Target, a SnoaL-like domain-containing protein from Actinomycetota: MPGKASELVAGAKKWAANYGDFPNGEEGAILTIPLRVRGAWDRNDPELLAEVFTDNGSMLVGDEQLKSPAEVREYMKKAFEGAYAGSRLVETPVVIRKLSETVAFAVTKGGIVLAGETEVAPEREVRATWVIVKDGGDWKLLSHQTSPVAG

Starting binder, a 93-residue minibinder: LHLDKEAYDEADDEVLEVLDEDDSADAVRFLTAFIKVEVFVEKYLGDENADLEAFDDLVAELDRARRAIRLDSELSRKLARAGKRFIRVLRAR

Predicted starting complex, target first:
Amino acid sequence: MPGKASELVAGAKKWAANYGDFPNGEEGAILTIPLRVRGAWDRNDPELLAEVFTDNGSMLVGDEQLKSPAEVREYMKKAFEGAYAGSRLVETPVVIRKLSETVAFAVTKGGIVLAGETEVAPEREVRATWVIVKDGGDWKLLSHQTSPVAG
Amino acid sequence: LHLDKEAYDEADDEVLEVLDEDDSADAVRFLTAFIKVEVFVEKYLGDENADLEAFDDLVAELDRARRAIRLDSELSRKLARAGKRFIRVLRAR
């Protein structure tokens, strides 16, 4: 089942085995960012979601460009009480690249699974680009942007 | 890196079973540290050139996350116990 910890760990291991260019398991640390976002979303927890981002981090949700952790928190609180109540986030790794000692990006495939659905509806399927930065020794999310697969 | 594979697999299964049921903030934090260890083991098990100081640092991070789990439910106590057993396997190498 999507969202289970065991599936997340298995996915991270599969990625690491196939794309392990990173010393000392750094790809695992970088992959915790999409996993933390998914975990926060699956709990419908706007505070936990906002915590993943840098102070100037941004996220595109539908048509809304959220430009800070505060905007993420405020928008997603309302969304988890309304249209996205009970929703889950599916993110399957496609590409990960380390650009420097402090910057990486990832591409994932997936999207939002609404309450009552079993998978991402084809019209909501996206590719997501994740810009992930190391800030004070911790990896954080600088940008999460999506593009429709069907568009 | 060398580990008792059977003990590792048993402890791993125990942790994952609890994490599949526990979606608390403490469990998510533990899961984040747990994944880093799991990926390191996947990549470096049996590799004589593995950076064991880096491994020990990841294990310490995981142990800090385990100790931070608030023991306010049966599920949180199960996670803390499973985590402790898992860490013992990692440190027995």
């Amino acid at each position: 089942m999507p969202g289970k910890a065991s599936e997340l760990v298995a996915g991270a291991k599969k990625w690491a085995a196939n794309y392990g260019d990173f010393p000392n398991g750094e790809e695992g640390a970088i992959l915790t960012i999409p996993l933390r976002v998914r975990g926060a979303w699956d709990r419908n927890d706007p505070e936990l979601l906002a915590e993943v981002f840098t102070d100037n981090g941004s996220m595109l949700v539908g048509d809304e460009q959220l430009k800070s952790p505060a905007e993420v928190r405020e928008y997603m609180k309302k969304a988890f009480e309304g249209a996205y109540a009970g929703s889950r986030l599916v993110e399957t790794p496609v590409v990960i690249r380390k650009l420097s000692e402090t910057v990486a990006f990832a591409v994932t495939k997936g999207g939002i699974v609404l309450a009552g659905e079993t998978e991402v509806a084809p019209e909501r399927e996206v590719r997501a680009t994740w810009v992930i930065v190391k800030d004070g020794g911790d990896w954080k999310l600088l940008s999460h942007q999506t593009s429709p697969v069907a568009g | 890196l060398h580990l008792d594979k059977e003990a590792y697999d048993e402890a791993d299964d125990e942790v994952l079973e609890v994490l599949d049921e526990d979606d608390s903030a403490d469990a998510v934090r533990f899961l984040t540290a747990f994944i880093k260890v799991e990926v390191f083991v996947e990549k470096y098990l049996g590799d004589e050139n593995a950076d064991l100081e880096a491994f020990d640092d990841l294990v310490a991070e995981l142990d800090r996350a385990r100790r931070a789990i608030r023991l306010d439910s049966e599920l949180s106590r199960k996670l803390a116990r499973a985590g402790k057993r898992f860490i013992r396997v990692l440190r027995a190498r």

The site spans a target helix containing Ala5, Ser6, Val9 and Lys13, a loop around Asn24, and a helical stretch from Glu27 to Arg43. The binder meets it mainly with its second helix. All structures and changes in binding described here are computed, not measured.

## Mutant 1

The Leu16→Gln mutant's predicted binding falls far below that of the starting design, the first running best. In the binder's first helix, Leu16 rests against target Ser6 and Val9. With glutamine, no reliable complex emerges, which suggests that this spot needs a nonpolar side chain.

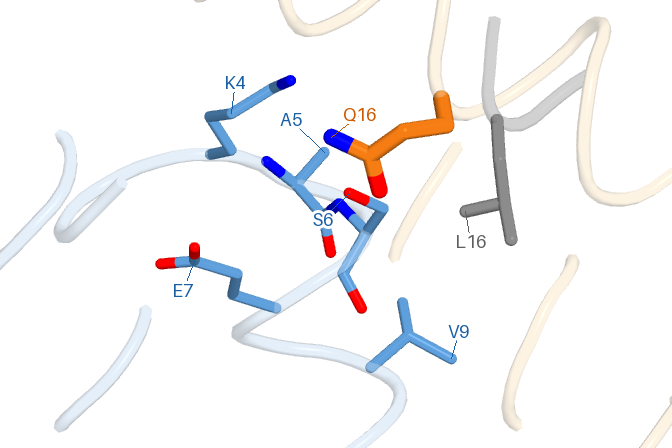
Leu16→Gln overlaid on the earlier pose near target Ser6 and Val9, with the old side chain gray, the new one orange and target residues blue. Dashes in these pictures mark polar contacts in a single prediction; the text goes by what most predictions agree on, which may be fewer bonds.

## Mutant 2

I'd call Leu75→Ile neutral for predicted binding. Neither side chain makes a lasting target contact from the binder's fourth helix, and Leu75 stays.

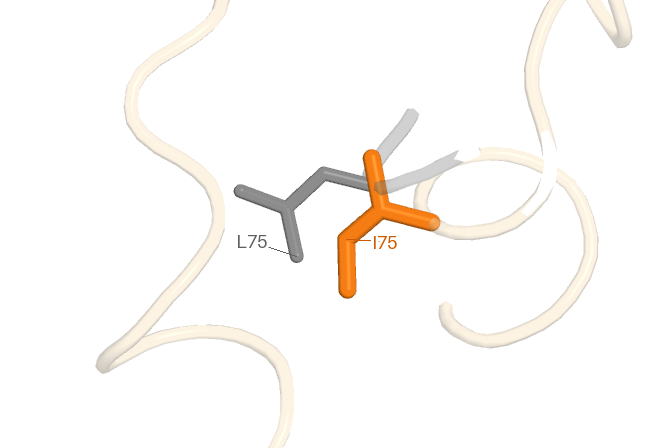
Leu75→Ile, with no target residue near enough to draw.

## Mutant 3

Per the model, Asp20→Leu/Ser24→Pro/Val39→Leu probably lowers affinity sharply, and the binder's placement becomes uncertain. Binder Asp20 ordinarily hydrogen-bonds to target Ser6 and the backbone of Ala5 and Ser6, which a leucine side chain cannot do. Binder Ser24, in a loop, only grazes target Arg43, while binder Val39 meets target Ala12 and Gly28. The lost hydrogen bonds are a plausible cause, but no edit is isolated.

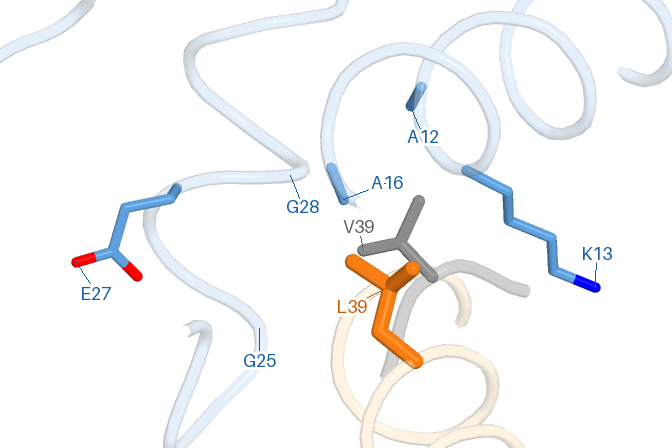
Val39→Leu beside target Ala12, Lys13, Ala16 and Gly28.

## Mutant 4

Edited by Asp20→Asn, the binder is expected to bind just as strongly. Asparagine keeps the hydrogen bonds to target Ala5 and Ser6, and touches Gly3 instead of Lys4. Hydrogen bonding thus seems to matter more here than charge. Asp20 stays.

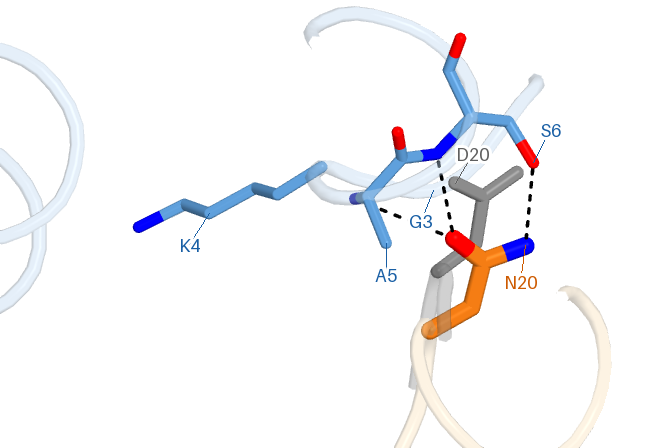
Asp20→Asn beside target Gly3, Lys4, Ala5 and Ser6.

## Mutant 5

Here's the takeaway for Tyr44→Ile: predicted binding holds steady. Binder Tyr44, in the second helix, hydrogen-bonds to the backbone of target Asn24. Isoleucine still touches that residue without the bond, which therefore looks dispensable. The edit is not kept.

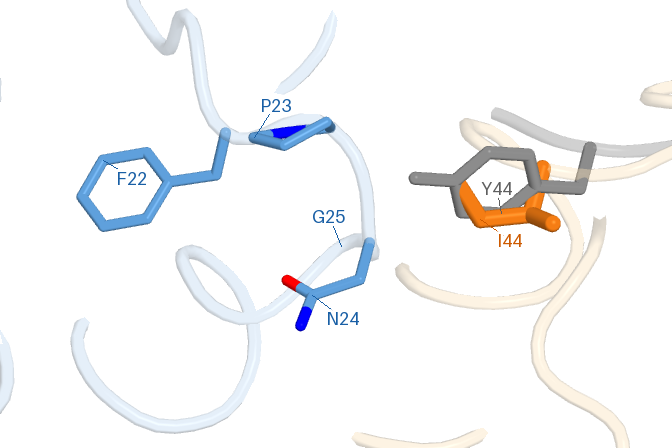
Tyr44→Ile beside target Asn24 and Gly25.

## Mutant 6

In the calculations, Leu16→Ile/Phe40→Tyr/Glu42→Gln appears to boost binding. Binder Ile16 remains nonpolar and touches target Ser6, though no longer Val9. Binder Tyr40 lies against target Asn24, as phenylalanine did. Binder Gln42 keeps glutamate's contact with target Lys13 and adds a hydrogen bond to its backbone. That bond may help, but the credit belongs to the set, which becomes the running best.

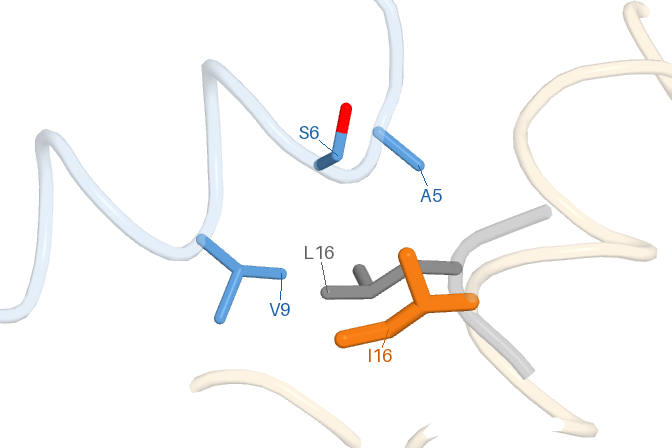
Leu16→Ile beside target Ala5, Ser6 and Val9.

## Mutant 7

The Val28→Glu mutant's predicted binding outperforms the running best. Early in the binder's second helix, Val28 touches target Met1 and Arg43. Glutamate gives up Met1 but forms a salt bridge with Arg43, a pairing of opposite charges that likely explains the gain. The edit is carried forward.

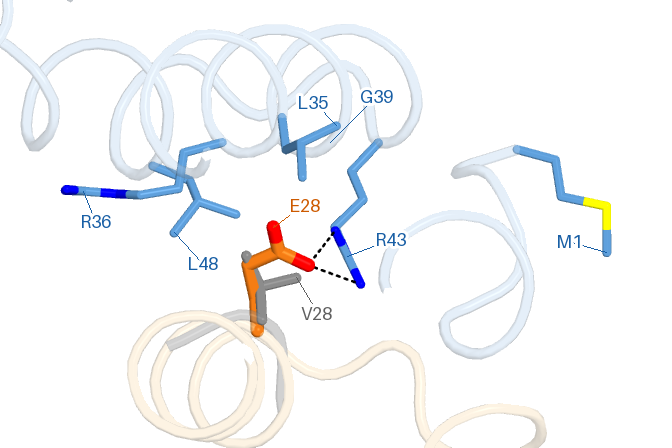
Val28→Glu beside target Met1 and Arg43.

## Mutant 8

I'd call Glu28→Phe a winner for predicted binding. The salt bridge disappears, but the ring lies against target Arg36, Gly39, Arg43 and Leu48, and binder Ala25 and Arg29 now reach Leu48 too. Glycine leaves room for a ring, and arginine's long side chain offers a surface to pack against. Covering this patch seems worth more than the charge pair. This mutant becomes the running best.

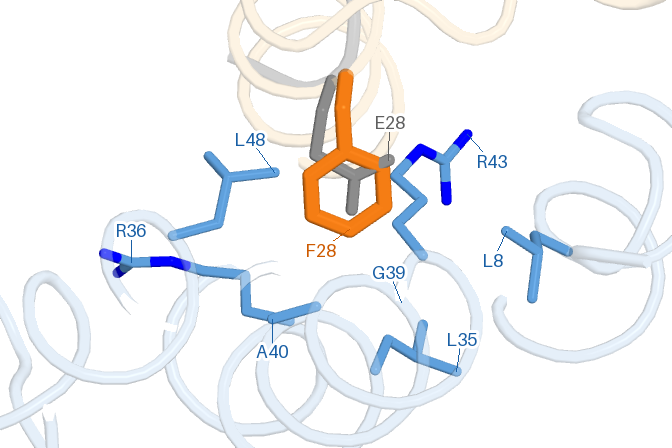
Glu28→Phe among target Arg36, Gly39, Arg43 and Leu48.

## Mutant 9

Per the model, Tyr40→Asn probably does not alter affinity. The smaller side chain leaves target Asn24 and only brushes Gly25, while binder Asp51 and Ala54 also lose Asn24. These loop contacts apparently contribute little. Tyr40 stays.

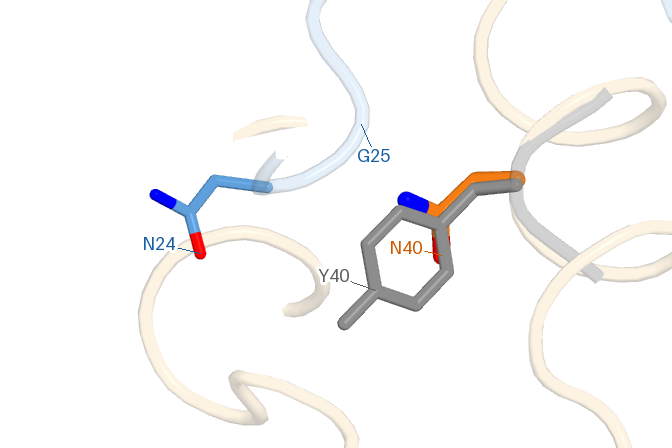
Tyr40→Asn beside target Asn24 and Gly25.

## Mutant 10

Edited by Asp20→Ile/Phe28→Met/Ile35→Tyr, the binder is expected to bind far less strongly, and no dependable pose is found. The edits remove the hydrogen-bonding group at binder position 20 and the ring at 28. They also put a bulky tyrosine where binder Ile35 fits against target Leu8, Val9 and Thr32. Any of these could be responsible, and none is kept.

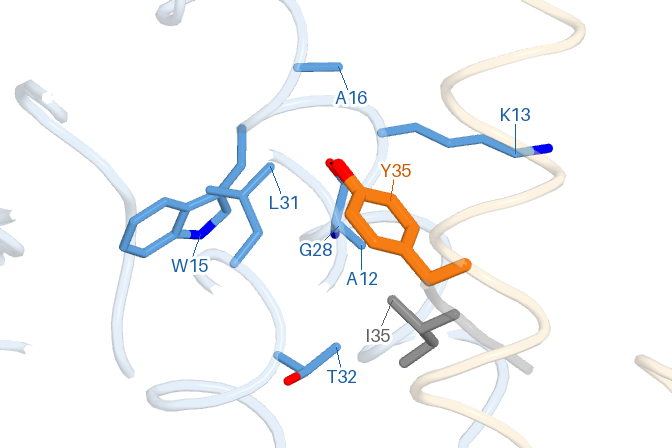
Ile35→Tyr near target Ala12, Trp15, Gly28 and Thr32.

## Mutant 11

Here's the takeaway for Glu38→Ile/Val39→Gln/Lys43→Arg: predicted binding deteriorates greatly. Along the binder's second helix, Ile38 loses glutamate's salt bridge to target Lys13, and Arg43 loses lysine's salt bridge to target Glu27. Binder Gln39 gains a hydrogen bond to the backbone of target Ala12, but brings an amide into a largely nonpolar spot. The lost charge pairs and the amide may each contribute, and the set is dropped.

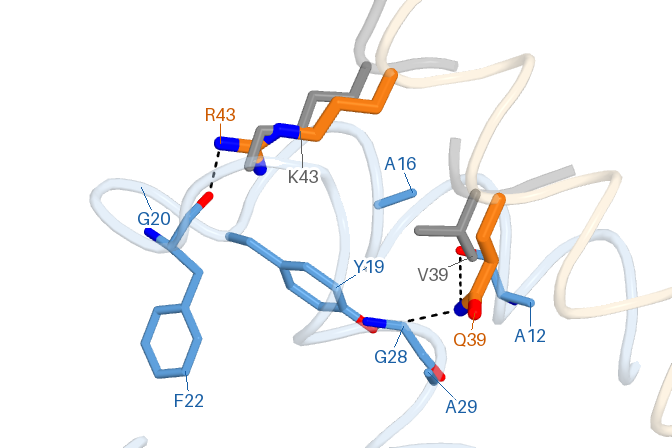
Val39→Gln/Lys43→Arg near target Ala12, Ala16, Phe22 and Gly28.

## Mutant 12

In the calculations, Glu6→Lys/Phe28→Glu/Asn49→Asp appears to compromise binding. Binder positions 6 and 49 make no steady target contact before or after. Binder Glu28 restores the salt bridge with target Arg43 but abandons Arg36, Gly39 and Leu48. Since mutant 8 tests the reverse exchange alone, losing the ring is the likely cause. Phe28 stays.

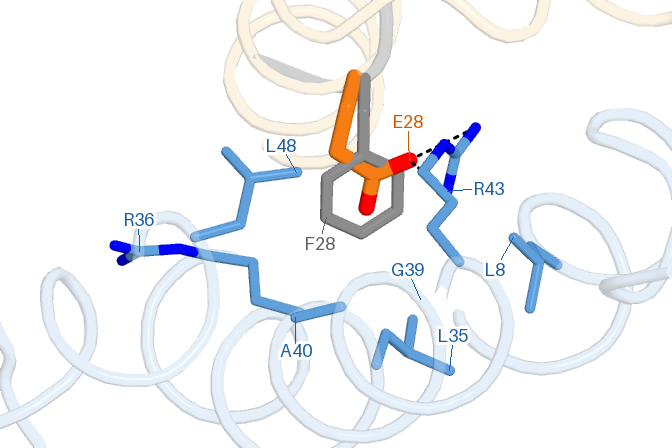
Phe28→Glu among target Arg36, Gly39, Arg43 and Leu48.

## Mutant 13

The Glu21→Lys mutant's predicted binding parallels the running best. Neither residue engages the target from this spot on the binder's first helix, so the charge reversal seems immaterial. It is not kept.

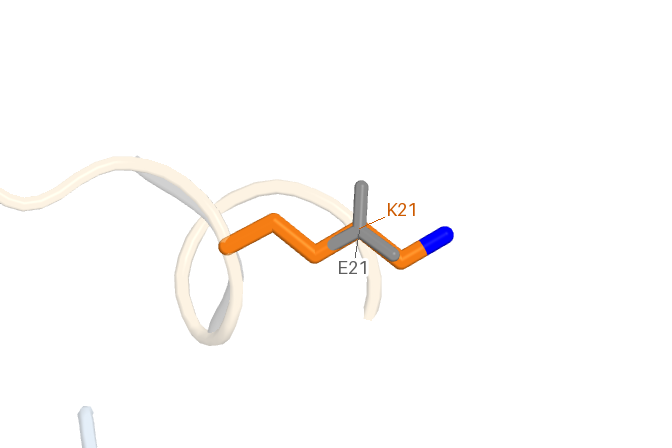
Glu21→Lys, with no target residue close enough to show.

## Mutant 14

I'd call Val39→Ser a heavy loser for predicted binding. Binder Val39 nestles among target Ala12, Ala16, Glu27 and Gly28, whereas serine scarcely reaches Ala12 and Gly28. The small target side chains appear to leave a hollow that needs nonpolar bulk, which serine cannot supply. Val39 stays.

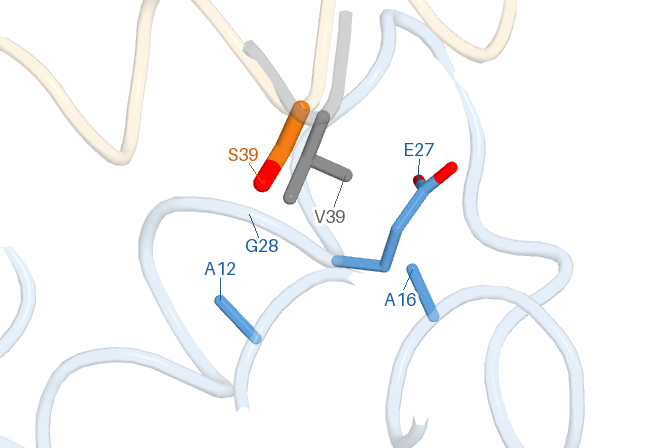
Val39→Ser among target Ala12, Ala16, Glu27 and Gly28.

## Mutant 15

Per the model, Ile16→Lys/Phe34→Trp/Gln42→Arg probably lowers affinity steeply. Binder Lys16 makes only glancing contact with target Ala5 and Ser6, while binder Trp34 keeps phenylalanine's contact with target Val9. Binder Arg42 reaches target Ala17, but loses the backbone hydrogen bond to Lys13 and sets a positive charge beside that lysine. A polar residue at 16 echoes mutant 1, though the effects cannot be separated. The set is dropped.

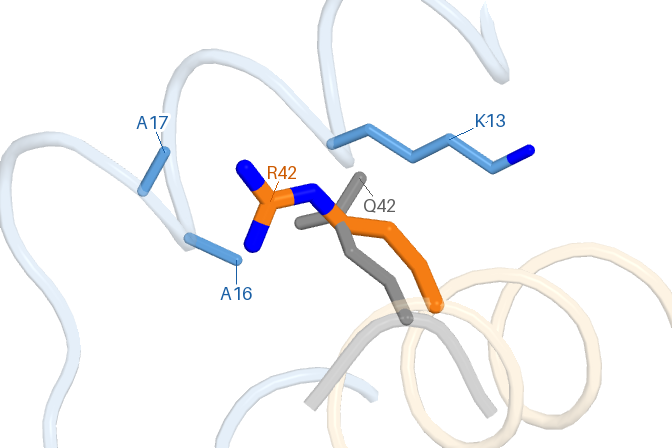
Gln42→Arg beside target Lys13, Ala16 and Ala17.

## Mutant 16

Edited by Val39→Leu, the binder is expected to bind just as strongly. Leucine still covers target Ala12, Ala16 and Gly28, and trades Glu27 for Lys13. The hollow seems to accept a larger nonpolar residue, which points to the other edits as the trouble in mutant 3. Val39 is retained.

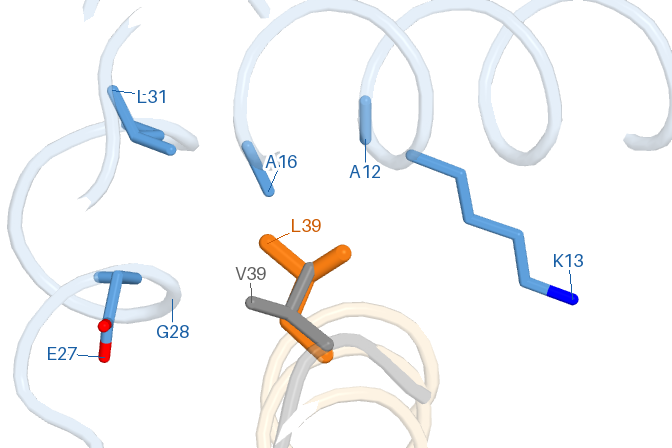
Val39→Leu among target Ala12, Lys13, Ala16 and Gly28.

## Mutant 17

Here's the takeaway for Tyr40→Leu: predicted binding holds steady. Leucine touches target Gly25 instead of Asn24, and binder Tyr44 and Asp51 lose their hydrogen bonds to Asn24. Once more, contact with this asparagine looks optional. Tyr40 stays.

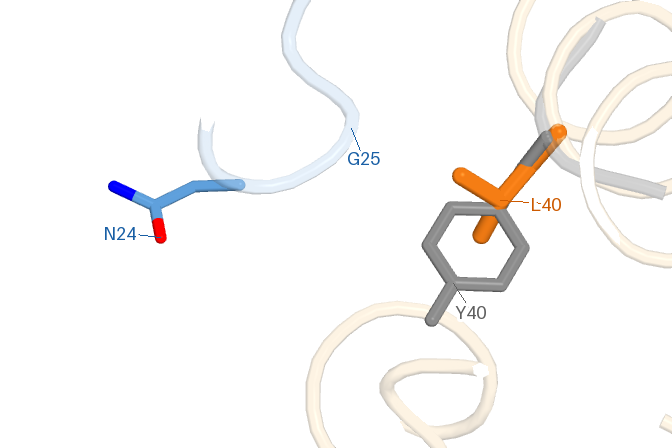
Tyr40→Leu beside target Asn24 and Gly25.

## The resulting design

The best design overall is mutant 8, which carries Leu16→Ile/Val28→Phe/Phe40→Tyr/Glu42→Gln. It is predicted to bind far better than the starting design, with a confidently modelled interface.

Final binder: LHLDKEAYDEADDEVIEVLDEDDSADAFRFLTAFIKVEVYVQKYLGDENADLEAFDDLVAELDRARRAIRLDSELSRKLARAGKRFIRVLRAR

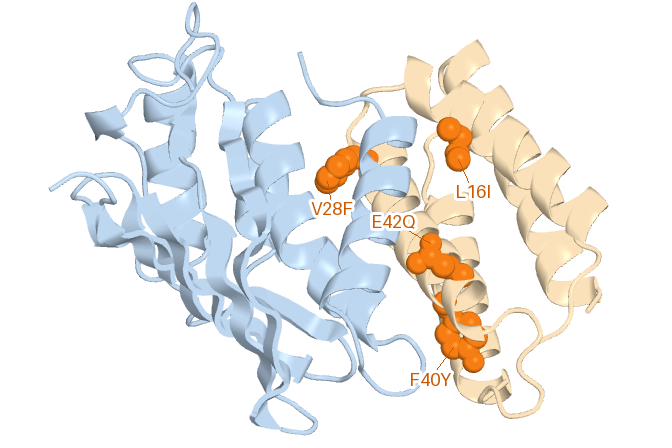
The whole final complex, with the target pale blue, the binder pale orange and the side chains that differ from the start as orange spheres.

## What this target wants

The predictions favor nonpolar side chains at three binder positions. Position 16 suits leucine or isoleucine against target Ser6. Position 39 suits valine or leucine among target Ala12, Ala16 and Gly28. Position 28 does best with phenylalanine across target Arg36, Gly39, Arg43 and Leu48, ahead of glutamate and then valine.

They also favor a hydrogen-bonding aspartate or asparagine at binder position 20, facing target Ala5 and Ser6. Binder Ile35, the salt bridges from binder Glu38 and Lys43 to target Lys13 and Glu27, and the hydrogen bond from binder Gln42 seem worth keeping, although all this evidence comes from combined edits.

Binder positions 40 and 44, by the target's Asn24 loop, tolerate change in the models, as do the noncontacting positions 21 and 75. The predictions argue most clearly against a polar residue at 16 or a small polar one at 39, and more tentatively against a nonpolar one at 20.